Client: How does a nanobody grip a surface where charged carboxylates, which are costly to pull out of water, lie among exposed backbone and nonpolar side chains? That is the problem at my site on YkuV, a thiol-disulfide oxidoreductase from Bacillota.

The target is: MRLGQQIPDFDTTCEWLNSEPLLIGDKPTCFHFWSISCVLCKQAMPHFINLCIEYKSKVQFISVHTPLSDTDNNLLEINKVVEEQELKVPIAVDHNESISDAFQVTYVPAYYVFDEFGKLRHIQRGKTNLNMLEKNILRMI

The starting nanobody is: QLQLVESGGGLVQAGGSMRLSCAASRNDSDLLNGWHRQAPGKQRELVAKIRVRRTNYADSVKGRFTISRDNTKNTVYLQMNSLKVEDTAVYYCAAIDRSEMDDYWGQGTQVTVSS

The predicted pose of the binder on its target:
Amino acid sequence: MRLGQQIPDFDTTCEWLNSEPLLIGDKPTCFHFWSISCVLCKQAMPHFINLCIEYKSKVQFISVHTPLSDTDNNLLEINKVVEEQELKVPIAVDHNESISDAFQVTYVPAYYVFDEFGKLRHIQRGKTNLNMLEKNILRMI
Amino acid sequence: QLQLVESGGGLVQAGGSMRLSCAASRNDSDLLNGWHRQAPGKQRELVAKIRVRRTNYADSVKGRFTISRDNTKNTVYLQMNSLKVEDTAVYYCAAIDRSEMDDYWGQGTQVTVSS
């Protein structure tokens, strides 16, 4: 994806954890792409969760579980890791990768920050400093 | 570390078919595999990629090219049908470790389509 693009149309009929399927509203939205088999994703999770807690009233956070193999599609294992990591934001379980494909996601962890008009303002991937993610979130609020 | 070796390229008449192979030096079914190509004077472009449950193709090759993977042979294939002169390029296979951000590339194989 390129900066300034709209939130892509994506299939919400997948399994959802912690929520009913979401409708995108009129506030900034952060999409978080991760997998249960991704070490870097799990290492970043505590910091990401702190951001979710701090900004939840002003930013919609959505996590998308992206399988890296068919073994990542085990819903019981996904639920177990979500509980262990204490991830409480709405989670779309992208079993068929249709969401990841719509966002053109290759690498995890990945973070896509959209403004209140649904335009992409920041992309962040891999082993990165989530202080930079927070800085870009603050610019939206 | 991971090595990729392309084979199957060469000269073919327009309208013909060709199958490229990409053999990997180790078994790693978690990699995102793809084929890219670079025509003379152009930038390298994505041709096809294979995800866990989806495949993607460049618009210029949809319906003519098919990517597939045989995990028992550590090999990725690109079946190319109804070849056109504009398909002439060096074709590169890729393997991407999506969680470690490591990208692996082959040396390339020449495909030449003559009219």

Consultant: We can compare each variant with the template, meaning the best design so far. Every structure and outcome here is a computed prediction, not a laboratory measurement. Numbering runs sequentially along each chain and follows no antibody scheme.

Client: Is the variant with R54→A in CDR2 and S99→L in CDR3 a tighter or a looser binder than the starting template?

Consultant: Looser, by prediction. Binder R54 lies against target N96, E97 and S98 and forms a salt bridge with D101, while binder S99 touches target C38. The variant has no reliable pose, so its contacts are unknown, and neither mutation can be blamed alone.

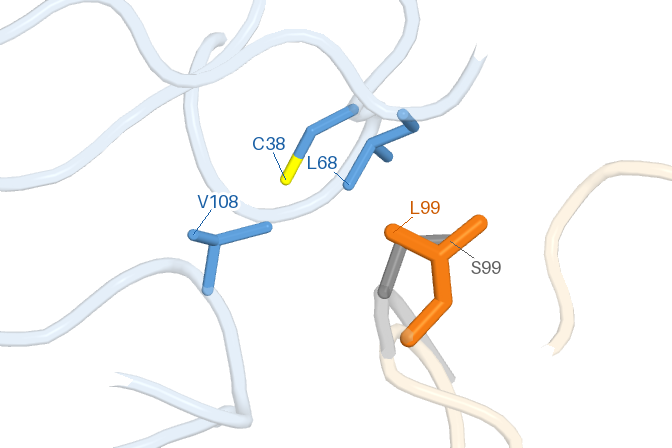
S99→L near target C38, L68 and V108, with the old side chain gray, the new one orange and target residues blue. In every panel, a dashed line is a polar contact in that particular model; some don't hold up in repeat predictions, and the text doesn't count them.

Client: How would V52→Y change the interaction?

Consultant: It is predicted to weaken it. In CDR2, V52 nestles against target L68, S69, D70 and E97, and its backbone hydrogen-bonds to E97. Tyrosine's placement is uncertain, but its ring is probably too large for a space that suits valine.

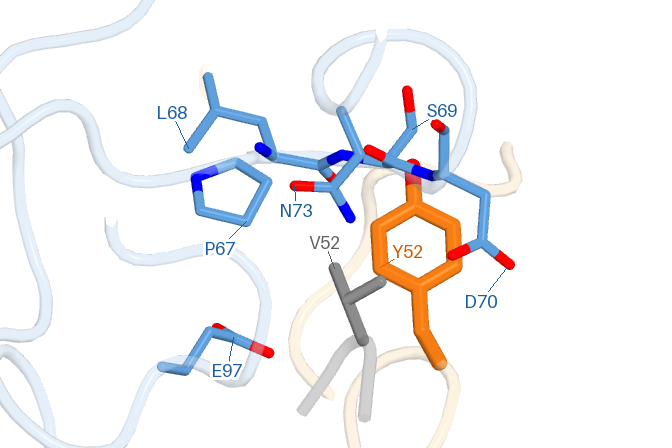
V52→Y laid onto the template's pose, with target P67, L68, S69, D70, N73 and E97.

Client: Would a variant with I96→T and M101→G be preferred over the template?

Consultant: No, the template is expected to bind far better. Both CDR3 residues rest on target Y107, and M101 also meets target G126. No dependable pose emerges. Removing nonpolar cover from the aromatic ring is a plausible cause, though the two mutations' shares cannot be separated.

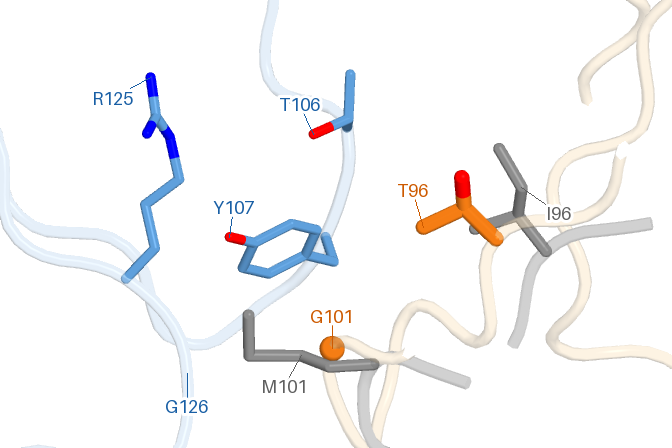
I96→T and M101→G with target T106, Y107, R125 and G126.

Client: True or false: R53→G would favor binding.

Consultant: False; it is predicted to disfavor binding strongly. R53 in CDR2 pairs with target D70, touches N96 and hydrogen-bonds through its backbone to E97. The variant cannot be placed with confidence, but glycine cannot make that salt bridge and may also loosen the loop.

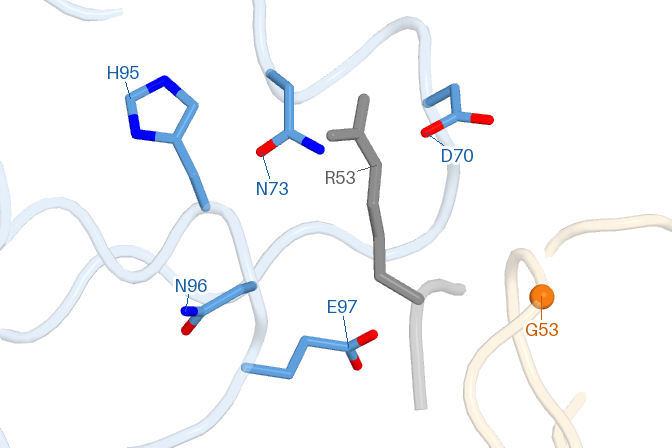
R53→G laid onto the template's pose, with target D70, N73, H95, N96 and E97.

Client: How does R98→F affect the thermodynamic favorability of binding?

Consultant: It goes down in the prediction. R98 in CDR3 forms a salt bridge with target E97, hydrogen-bonds to the L68 backbone and lies against L68 and T106. Its own backbone bonds to that of target V108. Phenylalanine's contacts are unresolved, but it offers bulk without charge or side-chain hydrogen bonds, which probably explains the loss.

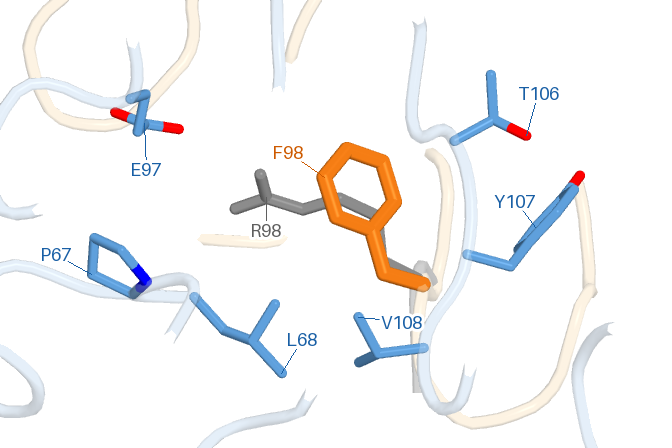
R98→F with target P67, L68, E97, T106, Y107 and V108.

Client: Is the R51→D variant tighter or looser?

Consultant: Much looser, as modelled. R51 in CDR2 leans on target E97, pairs with its charge and hydrogen-bonds to the target's V105 backbone. There is no trustworthy new pose, but aspartate cannot donate that hydrogen bond and would likely repel E97.

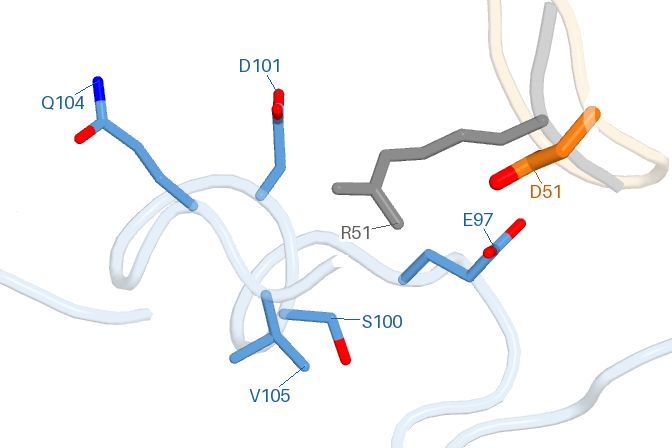
R51→D laid onto the template's pose, with target E97, S100, D101, Q104 and V105.

Client: What would R53→W do to the interaction?

Consultant: It is expected to weaken it greatly, and the binding geometry becomes uncertain. Tryptophan is large but cannot replace arginine's salt bridge to target D70. Since glycine also fares badly, I infer that this position needs arginine's charge and reach, and that bulk is no substitute.

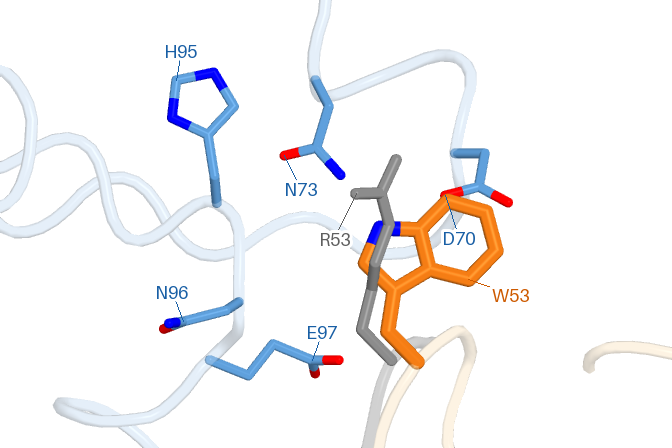
R53→W laid onto the template's pose, with target D70, N73, H95, N96 and E97.

Client: Would N56→Y be preferred for engaging the target?

Consultant: No, the template is predicted to bind better. N56 in CDR2 hydrogen-bonds to target D101. Where tyrosine would settle is unclear. Its hydroxyl can donate a hydrogen bond too, but sits much farther from the backbone and may overshoot the carboxylate.

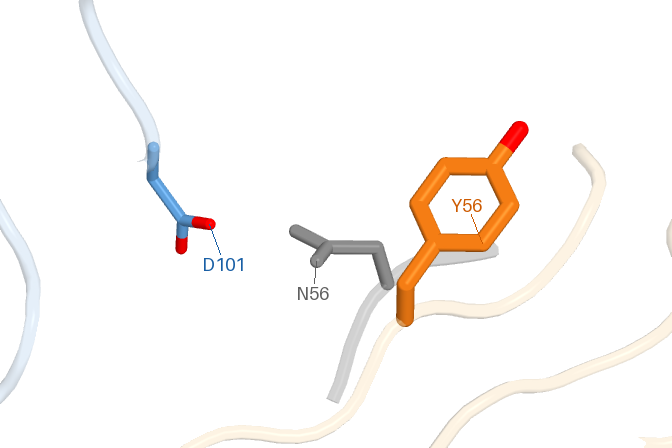
N56→Y with target D101.

Client: True or false: R54→D would favor binding.

Consultant: False; computed binding is far worse. Arginine's salt bridge to target D101 is no longer possible, and no convincing pose takes shape. An acid here would face target E97 and D101, so repulsion is the likely reason.

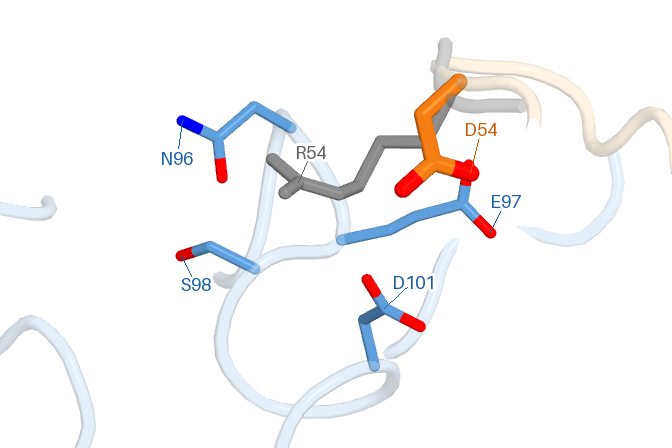
R54→D laid onto the template's pose, with target N96, E97, S98 and D101.

Client: What happens to the favorability of binding with S99→D?

Consultant: It is predicted to go down. The binder's small, neutral serine sits against target C38. Aspartate's contacts are uncertain, but it may have to shed water there without finding a positive partner.

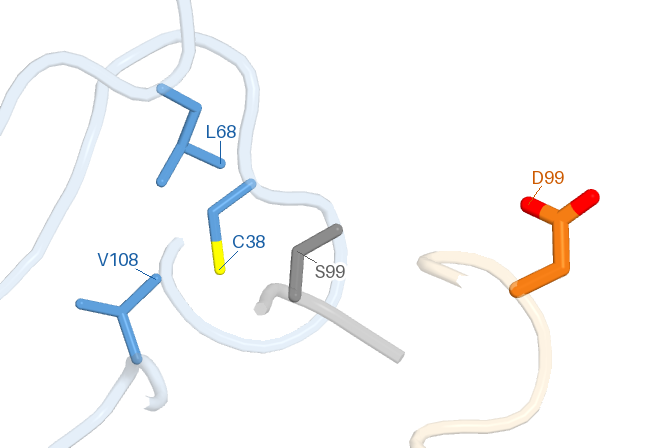
S99→D laid onto the template's pose, with target C38, L68 and V108.

Client: Does R98→G give a tighter or a looser binder?

Consultant: A far looser one, by prediction, with no settled pose. Glycine has nothing to pair with target E97 or to lay against L68 and T106, and its flexibility may unsettle the backbone bond to target V108. Phenylalanine's milder penalty suggests that packing matters here alongside charge.

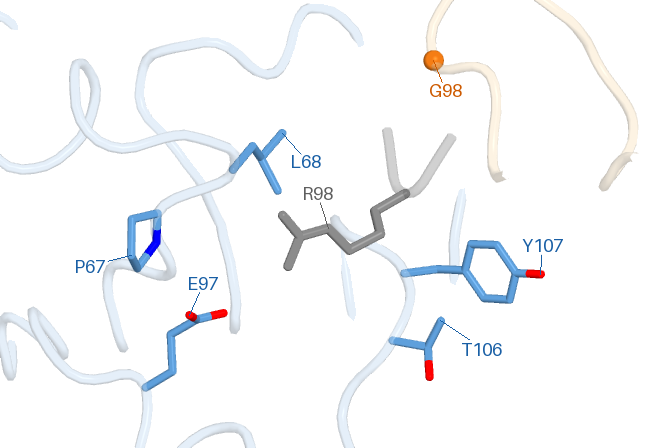
R98→G laid onto the template's pose, with target P67, L68, E97, T106 and Y107.

Client: How would R54→L change the interaction?

Consultant: It is predicted to strengthen it, so this variant becomes the template. Arginine's contacts with target N96, E97 and S98 and its salt bridge to D101 give way to leucine resting against D101. Meanwhile, binder K49 gains a salt bridge to that same aspartate.

Leucine may supply compact packing while lysine takes over the charge pairing. Aspartate would bring repulsion instead, and alanine would offer little surface, although it appears only alongside a second mutation. A residue that makes a salt bridge can still be worth replacing.

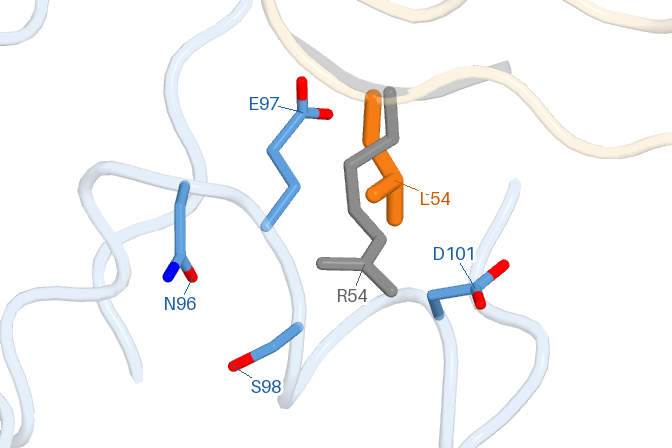
R54→L with target N96, E97, S98 and D101.

Client: Would adding E100→R and D102→E be preferred over this new template?

Consultant: Yes, the variant is expected to bind better, and both mutations carry forward. Neither CDR3 position holds a steady contact with the target before or after, so contacts do not explain the gain. A less negative loop might suit this acidic site, but neither mutation can be credited alone.

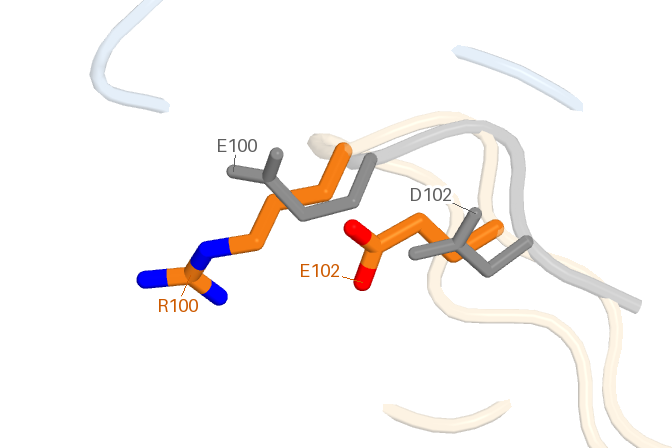
E100→R and D102→E, with no target residue close enough to draw.

Client: True or false: S29→T together with L54→I would favor binding.

Consultant: False; the pair is predicted to disfavor it, and the template stays. In CDR1, S29 grazes target L68 and S69, whereas threonine brushes only L68. Isoleucine keeps leucine's contact with target D101 and adds E97.

Elsewhere, binder R51 stops packing against target E97, binder R53 gains contact with target N96, and binder R98 moves its hydrogen bond from the target's L68 backbone to that of T106. Isoleucine's branching near the backbone might disturb these arginines, but the threonine could contribute too.

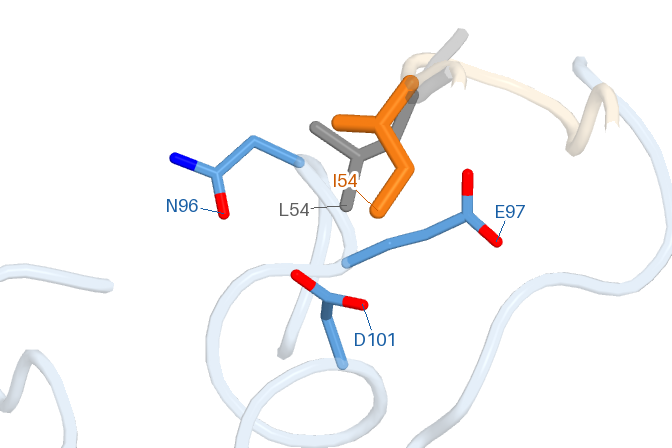
L54→I with target N96, E97 and D101.

Client: On the present template, how does R53→G affect the favorability of binding?

Consultant: It drops sharply in the prediction. Here binder R53's only steady contact is the salt bridge to target D70, and glycine again leaves the pose in doubt. The accumulated mutations apparently do not make this arginine dispensable.

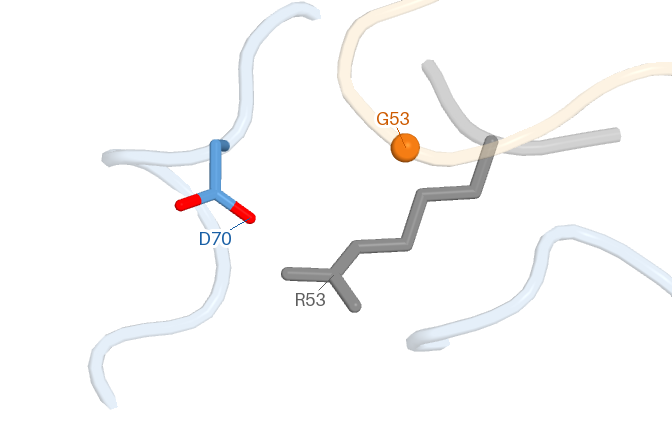
R53→G with target D70.

Client: Is the D28→I variant tighter or looser than the template?

Consultant: Tighter, as computed, and it becomes the template. Neither aspartate nor isoleucine at this CDR1 position keeps a lasting contact with the target, though binder L54 gains packing against target E97. The effect seems indirect, perhaps through loop shape or the removal of a negative charge.

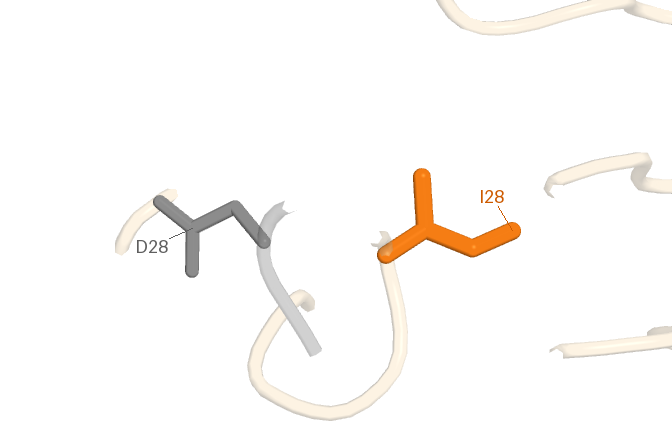
D28→I, with no target residue close enough to draw.

Client: How would L32→E with D103→E change the interaction?

Consultant: They are predicted to weaken it, so neither is kept. L32 in CDR1 skims target T106, while glutamate there makes no steady contact. In CDR3, either acid at position 103 hydrogen-bonds to target Y107.

Binder R53 gains contact with target N96, but binder V52 loses target P67 and E97, and binder R98 loses its hydrogen bond to the target's L68 backbone. The added charge or the longer side chain may shift the loops; the pair does not reveal which.

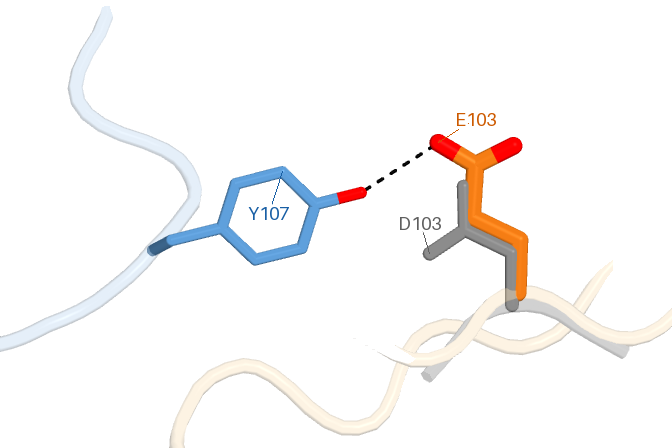
D103→E with target Y107.

Client: Which design ranks best overall?

Consultant: The one carrying D28→I, R54→L, E100→R and D102→E. It is predicted to bind far better than the start, with a confidently modelled interface.

Its sequence is: QLQLVESGGGLVQAGGSMRLSCAASRNISDLLNGWHRQAPGKQRELVAKIRVRLTNYADSVKGRFTISRDNTKNTVYLQMNSLKVEDTAVYYCAAIDRSRMEDYWGQGTQVTVSS

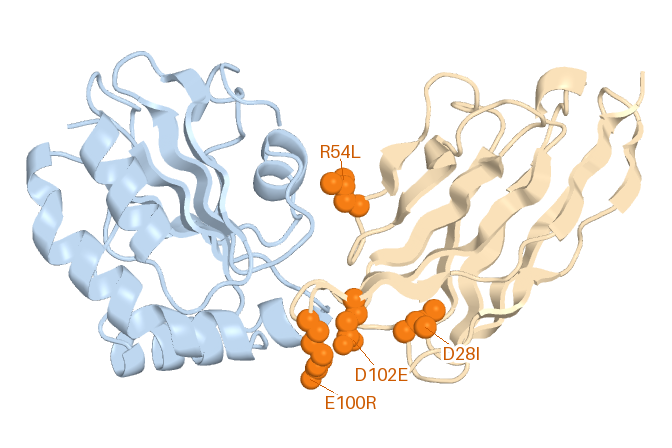
The final complex, with the target pale blue, the binder pale orange and side chains that differ from the start as orange spheres.

Client: So what does this target want from a binder?

Consultant: The predictions favor an interface carried by CDR2 and CDR3, with arginine at binder positions 51, 53 and 98. In the final model, R53 pairs with target D70, and R98 pairs with target E97 while hydrogen-bonding to the target's backbone. R51 lies against target E97 and bonds to the V105 backbone.

Around those arginines, they favor close-fitting nonpolar side chains: valine at 52 against the target's P67 to D70 stretch, leucine at 54 against target E97 and D101, and I96 and M101 on target Y107, which also hydrogen-bonds to binder D103. Small, neutral polar residues are preferred at binder positions 56 and 99.

They disfavor acids at binder positions 51, 54 and 99, aromatic replacements at 52, 53, 56 and 98, and glycine at 53 or 98. Away from the contacts, they lean toward a less negatively charged binder, although charge is only an inferred explanation for those gains.